Side-chain replacements in a minibinder against the sulfur reduction protein DsrE

The target is the bacterial sulfur reduction protein DsrE. Its site is a largely helical surface with adjoining loops, where acidic side chains lie beside a patch of leucines and asparagines.

Target sequence: MQSVKVVFHIDEVDKWPLLLANVRNLVKAVDLASSHIMVLTNAKAVLAFDGNALLNHIDGIEALAGKKVVFAVCQNSLNGSGMAVDSLPEYVKVVPVGVLTLIEKQADGFAYIKP

Starting binder, 94 residues in three helices: NIIRRARRIYRIIRRALRRALFALRRGLRRLLRRGLQGPIFNFLLRIYQRLLALRRRLFNRYAPIFFTEEDAEEDAAEAEAAEAEAEAERRRAQ

A model of the two together, with the target as the first chain:
Amino acid sequence: MQSVKVVFHIDEVDKWPLLLANVRNLVKAVDLASSHIMVLTNAKAVLAFDGNALLNHIDGIEALAGKKVVFAVCQNSLNGSGMAVDSLPEYVKVVPVGVLTLIEKQADGFAYIKP
Amino acid sequence: NIIRRARRIYRIIRRALRRALFALRRGLRRLLRRGLQGPIFNFLLRIYQRLLALRRRLFNRYAPIFFTEEDAEEDAAEAEAAEAEAEAERRRAQ
């Protein structure tokens, strides 16, 4: 079974259904033990972790986080959306600069996918 | 012993809190889908947000002591079931 290193990038609220479907399919197709799957969230897409606007997606996100998918949010995007770090689900990783994380992951051999 | 009892209590509270959060999400989604964003919606949303903060505080304080891989698998399974339920509701609502 194949292993992968991939970072998905989402910066639009409307892309969550497509992104989550892609990640669910990928999780089924790879060796999770040897794979590294990250979802890097920028801009208003961080609202998926707020209890207001994207209640439809949080159950799916929690399920994938339990399957070793790392959900990360950019601190600058949280600030821009008025969200506090302490209001995030416990499994969400906060990175200082989202773009830098994307650069570092690609330098480390991660595929970059923006649905 | 005391540690084993404390872990059992932690799990009971965590499960109750998870199930309350899932119920509130379901109710809030139904109201939102109908465009009913009045005082009742705002009250339930405030309760939901307070419970999310409580879950995070509980996790931050006690997860290093009590949280196991079994707990993570249980959380993921229940979240998956909740997502399947939400998907079925979306299909019925068309």
């Amino acid at each position: 079974m194949q292993s992968v290193k991939v970072v998905f990038h989402i910066d639009e609220v409307d892309k969550w259904p497509l992104l989550l479907a892609n990640v669910r399919n990928l999780v089924k197709a790879v060796d999770l033990a040897s794979s590294h799957i990250m979802v890097l969230t920028n801009a208003k897409a961080v609202l998926a972790f707020d209890g207001n606007a994207l209640l439809n997606h949080i159950d799916g996100i929690e399920a994938l986080a339990g399957k070793k998918v790392v959900f990360a949010v950019c601190q600058n995007s949280l600030n821009g959306s008025g969200m506090a770090v302490d209001s995030l689900p416990e499994y969400v990783k906060v990175v200082p600069v989202g773009v830098l994380t994307l650069i570092e992951k690609q330098a480390d051999g991660f595929a970059y996918i923006k649905p | 012993n005391i540690i084993r009892r404390a872990r059992r209590i932690y799990r009971i509270i965590r499960r109750a809190l998870r199930r309350a959060l899932f119920a509130l999400r379901r109710g809030l989604r139904r109201l939102l889908r109908r465009g009913l964003q009045g005082p009742i919606f705002n009250f339930l949303l405030r309760i939901y947000q307070r419970l999310l903060a409580l879950r995070r505080r509980l996790f931050n304080r006690y997860a290093p002591i009590f949280f196991t891989e079994e707990d993570a698998e249980e959380d993921a399974a229940e979240a998956e079931a909740a997502e399947a339920e939400a998907e079925a509701e979306r299909r019925r609502a068309q």

All structures and binding changes described here are computational predictions, not observations. Replacements are always in the binder, and each design is compared with its parent, the best design up to that point.

(1) p.Leu28Pro and p.Glu80Asp alter a helix 1 leucine that rests on target Leu55 and a helix 3 glutamate that pairs with target Lys67. For this pair, the model expects binding to fall. No reliable complex emerges. Proline probably disturbs the helix, and aspartate may be too short for the lysine, but the effects cannot be separated.

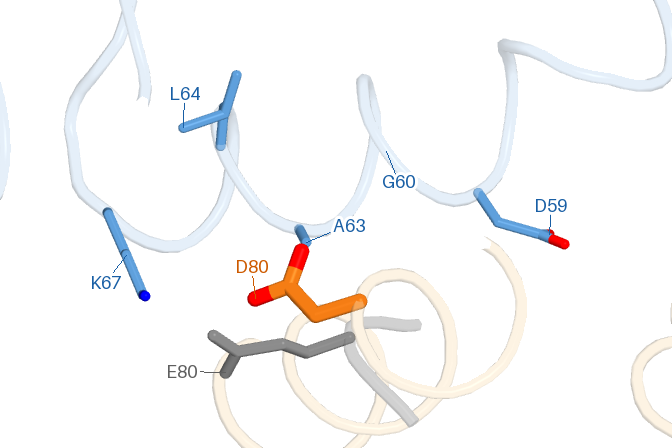
p.Glu80Asp overlaid on the parent's pose near target Ala63 and Lys67, with the old side chain gray, the new one orange and target residues blue. Here and below, any dashes link polar atoms that lie close in one sampled model; a bond that most other predictions lack is treated as absent in the text.

(2) p.Arg56Val is combined with p.Arg90Asp. Binder Arg56, in helix 2, lies against target Asp86 and Leu88 and hydrogen-bonds to the backbone of Leu88 and Pro89, while binder Arg90, in helix 3, grazes target Asn56. The predicted effect on DsrE binding is unfavorable. The binder's placement becomes uncertain. Valine cannot supply those hydrogen bonds, and added negative charge may suit the acidic site poorly.

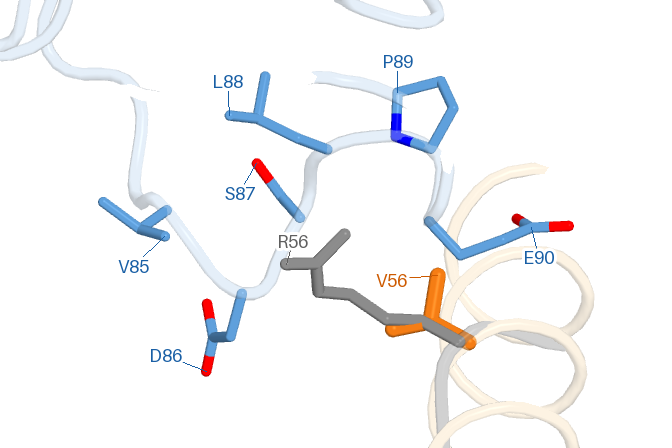
p.Arg56Val overlaid on the parent's pose beside target Val85 to Glu90.

(3) p.Tyr48Phe and p.Gln49Tyr change helix 2 neighbors, the first touching target Leu55 and the second hydrogen-bonding to target Asn52. The computed verdict is that binding worsens. The model settles on no clear arrangement. One possibility is that a bulky ring cannot reproduce the glutamine's hydrogen bond.

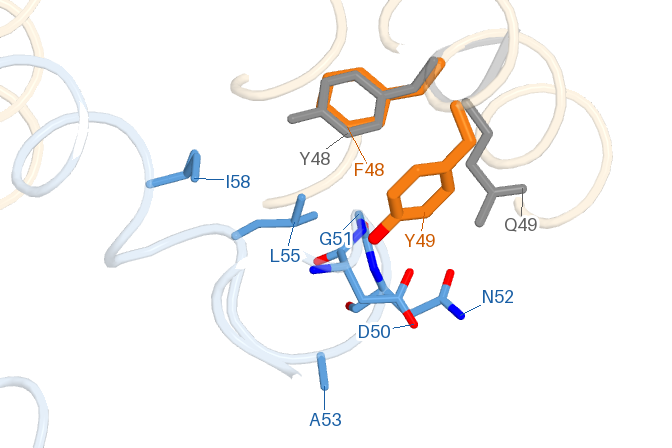
p.Tyr48Phe and p.Gln49Tyr overlaid on the parent's pose near target Asn52 and Leu55.

(4) p.Leu45Asn replaces a helix 2 leucine that brushes target Gly51 and Asn52, and p.Ala76Leu a helix 3 alanine set against target Gly66. Binding is expected to weaken. There is no dependable pose to inspect, but leucine may crowd the close approach to the glycine, or asparagine may give up useful nonpolar surface.

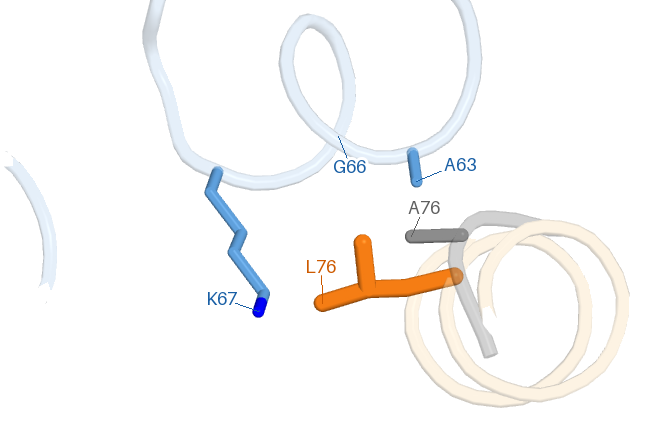
p.Ala76Leu overlaid on the parent's pose near target Ala63, Gly66 and Lys67.

(5) p.Ile2Arg and p.Ile12Arg replace helix 1 isoleucines that have no lasting contact with the target. The pair is predicted to have essentially no effect, and the parent is kept. Neither arginine engages DsrE, which probably explains why the extra charge brings nothing. Elsewhere, binder Arg56 gains a hydrogen bond to the target Val85 backbone, and binder Arg29 loses its packing against target Leu55.

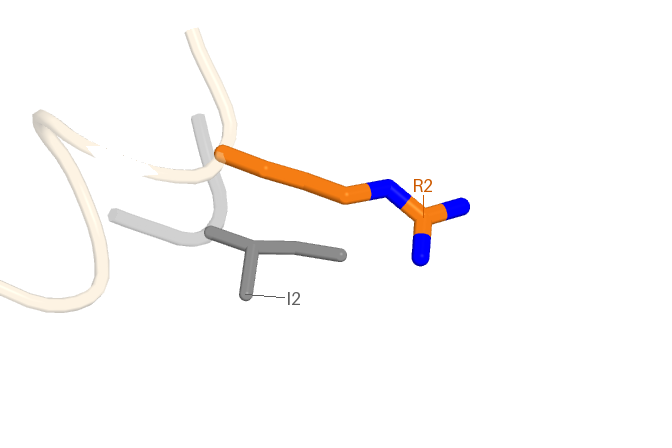
p.Ile2Arg, with no target residue near enough to draw.

(6) p.Phe59Glu and p.Glu80Gln remove a helix 2 ring that lies on target Glu90 and the glutamate salt-bridged to target Lys67. The modelled verdict is poorer binding. No trustworthy pose results. A carboxylate facing target Glu90 is probably repelled, and neutral glutamine cannot keep the salt bridge.

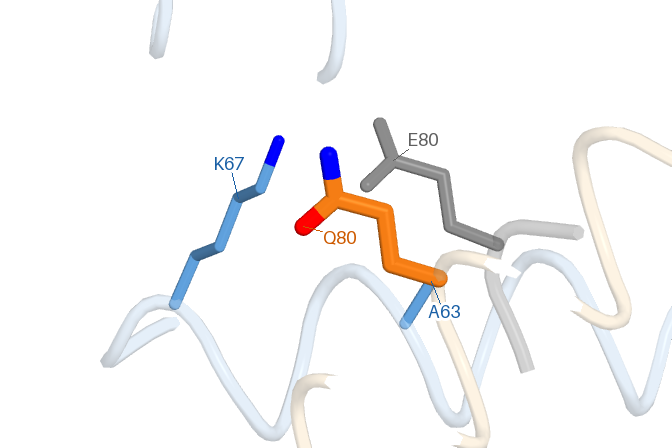
p.Glu80Gln with target Ala63 and Lys67.

(7) p.Leu45Tyr and p.Tyr48Gln replace the leucine that skims target Gly51 and Asn52 and the tyrosine on target Leu55. The model expects binding to hold, and the parent stays. Binder Tyr45 now sits against target Gly51 and Asn52, whereas binder Gln48 leaves the leucine and only grazes the glycine. The gain and loss plausibly cancel.

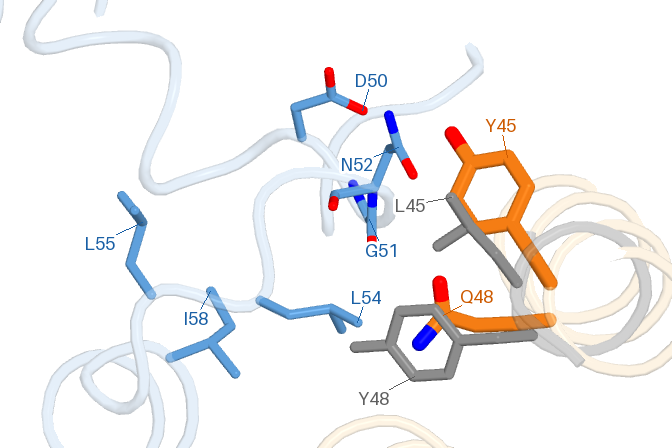
p.Leu45Tyr and p.Tyr48Gln with target Gly51, Asn52 and Leu55.

(8) p.Phe59Lys alone replaces the ring that lies on target Glu90. The predicted effect is favorable, and this design becomes the parent. The lysine keeps that contact and adds a hydrogen bond to the glutamate's backbone, while binder Ala86 meets target Asp59. A polar, positive side chain likely suits this acidic loop better than a phenyl ring or the glutamate of design 6.

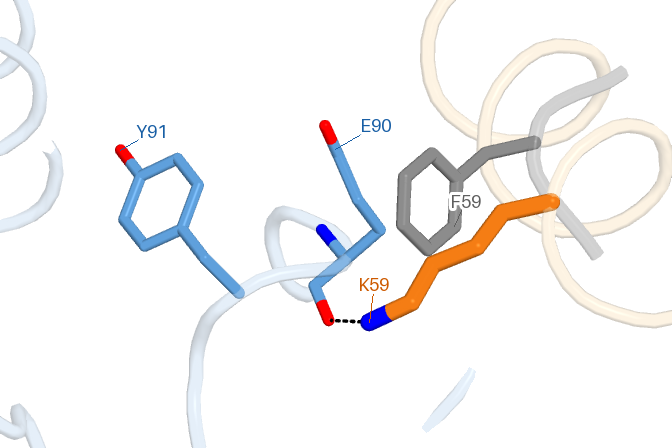
p.Phe59Lys with target Glu90 and Tyr91.

(9) p.Arg56Ile removes the arginine bonded to the backbone of target Val85, Leu88 and Pro89, and p.Ala82Tyr enlarges a helix 3 residue that just reaches target Asp59. The computed verdict is weaker binding. The complex is no longer well defined. As in design 2, a branched nonpolar residue probably cannot stand in for the arginine, although the tyrosine's bulk may also matter.

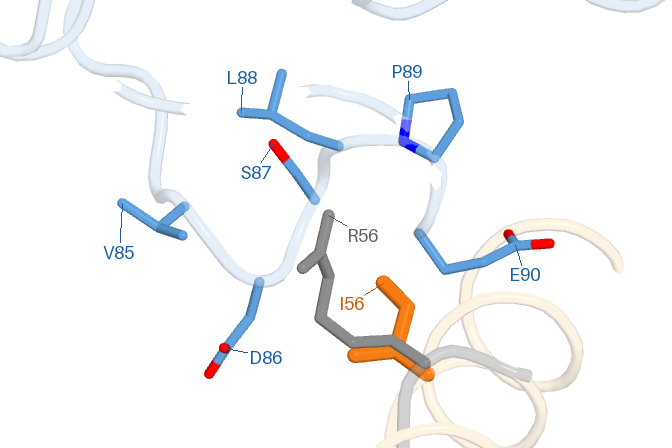
p.Arg56Ile overlaid on the parent's pose beside target Val85 to Glu90.

(10) p.Ala6Gly and p.Leu32Arg both fall in helix 1, where the alanine makes no steady contact and the leucine lightly touches target Asn52 and Asn56. The model expects binding to rise sharply, and both replacements are carried forward. Binder Arg32 hydrogen-bonds to both asparagines and the Asn52 backbone, and lies along target Leu55. Binder Phe22, Leu45 and Ala53 also settle against target Glu62, Gly51 and Asp86, respectively. Arginine's polar tip and aliphatic stem seem to match this mixed patch, though neither replacement is tested alone.

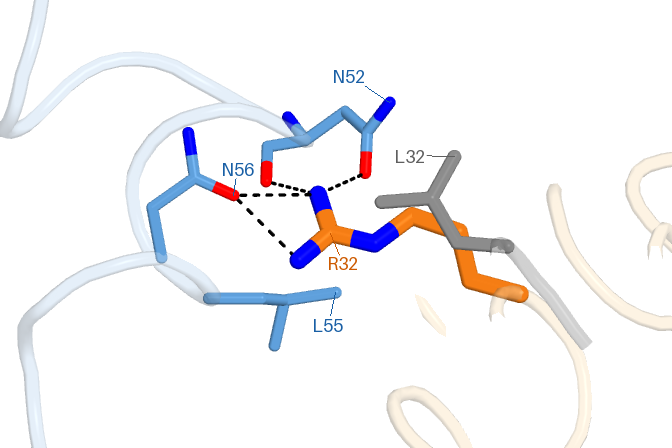
p.Leu32Arg with target Asn52, Leu55 and Asn56.

(11) p.Arg32Gln and p.Lys59His replace the arginine bonded to target Asn52 and Asn56 and the lysine bonded to the target Glu90 backbone. The predicted effect is strongly unfavorable. These hydrogen bonds vanish, leaving the glutamine against target Leu54 and the histidine against target Glu90. Binder Phe22 and Phe41 lose their packing as well. Glutamine may be too short to span the asparagines, but this design alone cannot apportion the loss.

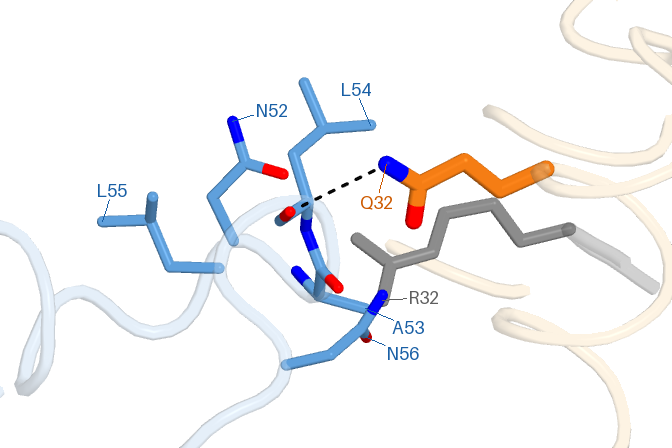
p.Arg32Gln with target Asn52 to Asn56.

(12) p.Arg25Met replaces a helix 1 arginine that rests on target Ile58 and forms salt bridges with target Asp59 and Glu62. The modelled verdict is much worse binding. Methionine touches target Ile58 and Asp59 but forms no salt bridge, and binder Ala86 and Glu83 lose their packing on that aspartate. Since a long nonpolar chain does not suffice, the charged tip is probably what matters.

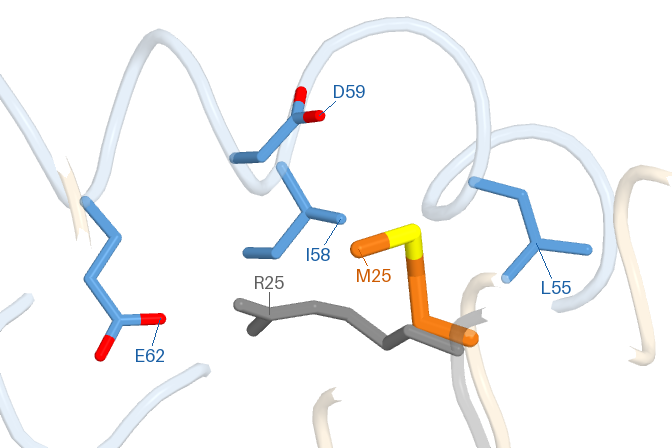
p.Arg25Met with target Ile58, Asp59 and Glu62.

(13) p.Arg25Asn and p.Arg56Leu remove the arginine paired with target Asp59 and Glu62 and the one now bonded to the backbone of target Val85, Pro89 and Val92. Binding is expected to drop steeply. The model cannot place the binder with confidence, presumably because polar anchors on helices 1 and 2 are lost together.

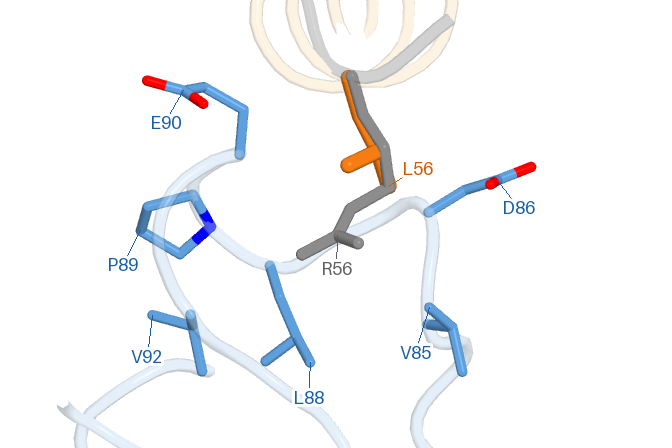
p.Arg56Leu overlaid on the parent's pose near target Val85, Pro89 and Val92.

(14) p.Arg29His replaces a helix 1 arginine salt-bridged to target Asp59, and p.Leu52Asn a helix 2 leucine in faint contact with target Leu54, Asp86, Ser87 and Pro89. The computed effect is highly unfavorable. The binder shifts, with its histidine against target Leu54 and Asn56 and its new asparagine hydrogen-bonded to target Asn52. Binder Arg18 takes over target Glu62 from binder Arg25, and binder Leu28 moves from target Leu55 to Leu54. The new contacts apparently do not repay those displaced.

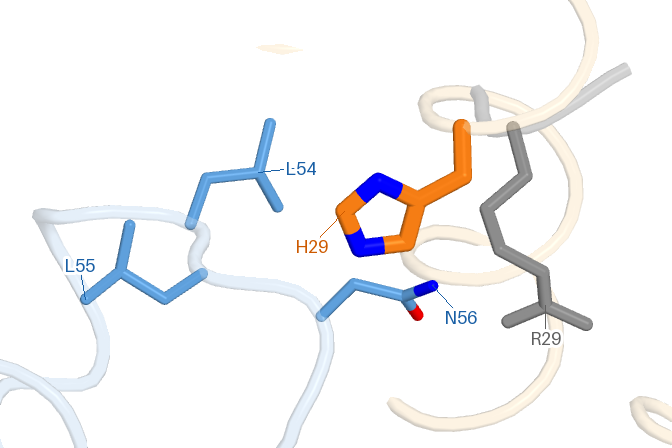
p.Arg29His near target Leu54, Leu55 and Asn56, with the parent overlaid on the new pose.

(15) p.Phe22Tyr adds a hydroxyl to a helix 1 ring lying on target Glu62, and p.Pro64Glu replaces a helix 2 proline with no stable target contact. The predicted verdict is improved binding, and this design becomes the parent. The tyrosine keeps the packing and hydrogen-bonds to target Glu62, although binder Arg55 loses its salt bridge there and binder Asp75 nears the like-charged target Glu90. Binder Glu64 makes no steady contact. The gain may come from the hydroxyl, from a more regular helix without proline, or from both.

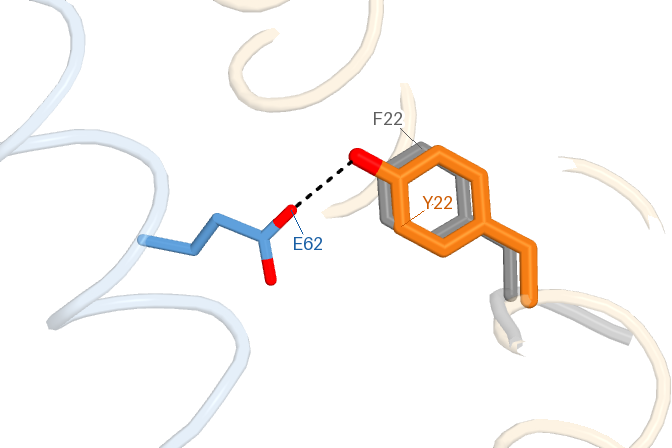
p.Phe22Tyr with target Glu62.

(16) p.Lys59His alone replaces the lysine, which in this parent holds target Glu90 by packing, a backbone hydrogen bond and a salt bridge. The model expects binding to stay about level, and lysine is retained. Histidine keeps only the packing, while binder Arg55 regains its salt bridge to target Glu62, perhaps in compensation. This tolerance suggests that the loss in design 11 arises mainly at binder position 32.

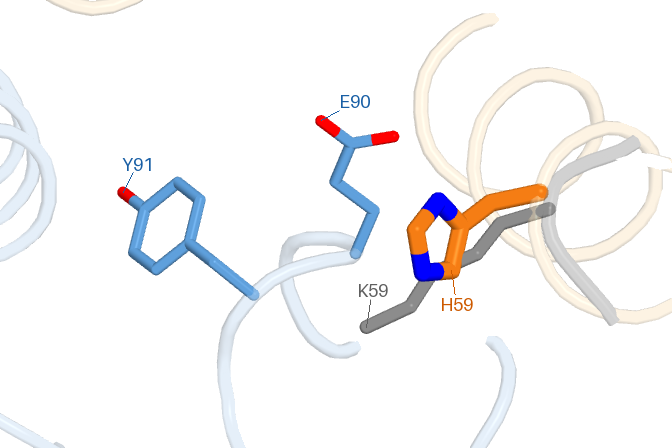
p.Lys59His with target Glu90 and Tyr91.

(17) p.Tyr22Arg and p.Leu52Arg replace the tyrosine bonded to target Glu62 and the leucine loosely touching target Leu54, Asp86, Ser87 and Pro89. The predicted effect is markedly unfavorable. Binder Arg22 finds no steady partner. Binder Arg52 lies on target Leu54 and bonds to the target Ser87 backbone, but binder Arg56 loses its bond to target Val85. Loss of the ring and crowding between the helix 2 arginines may both contribute.

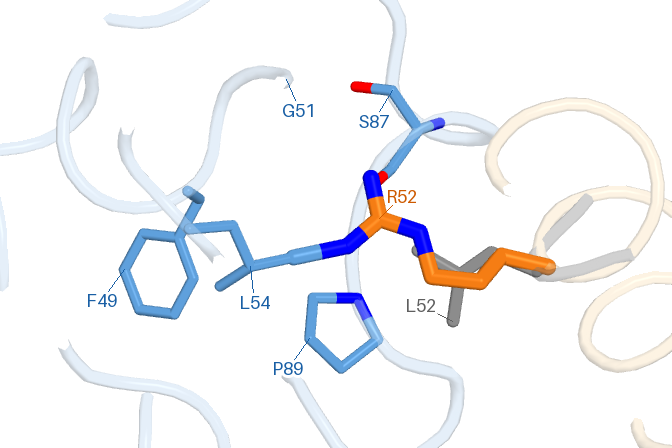
p.Leu52Arg with target Leu54, Ser87 and Pro89.

The best design overall is design 15, which is predicted to bind far better than the start, with a confidently modelled interface. It carries p.Ala6Gly, p.Phe22Tyr, p.Leu32Arg, p.Phe59Lys and p.Pro64Glu.

Final sequence: NIIRRGRRIYRIIRRALRRALYALRRGLRRLRRRGLQGPIFNFLLRIYQRLLALRRRLKNRYAEIFFTEEDAEEDAAEAEAAEAEAEAERRRAQ

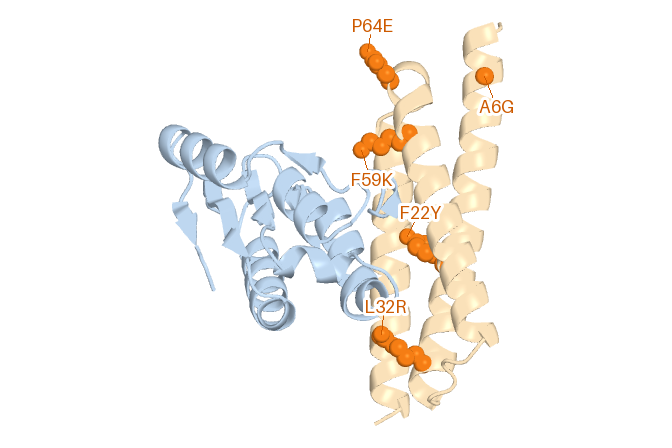
The final complex, with the target pale blue, the binder pale orange and side chains that differ from the start as orange spheres.

The predictions favor a binder that meets DsrE with long, hydrogen-bonding and mostly basic side chains. On helix 1, the clearest case is Arg25, paired with target Asp59 and Glu62. The favored design also places Arg32 across target Asn52 and Asn56, Tyr22 on target Glu62, Arg29 on target Asp59 and nonpolar Leu28 on target Leu55. On helix 2, the model favors Arg56 against the target backbone between Val85 and Val92, and lysine or histidine at position 59 beside target Glu90. Helix 3 approaches closely through small residues such as Ala76 and Ala79.

The predictions argue against removing the charge at binder position 25. On the less direct evidence of paired replacements, they also disfavor glutamine at 32, aliphatic residues at 56, an acid at 59, proline at 28, polar substitutes for Leu52, bulk at 76 or 82, and loss of Glu80. Positive charge appears to help only where the side chain can reach a suitable partner.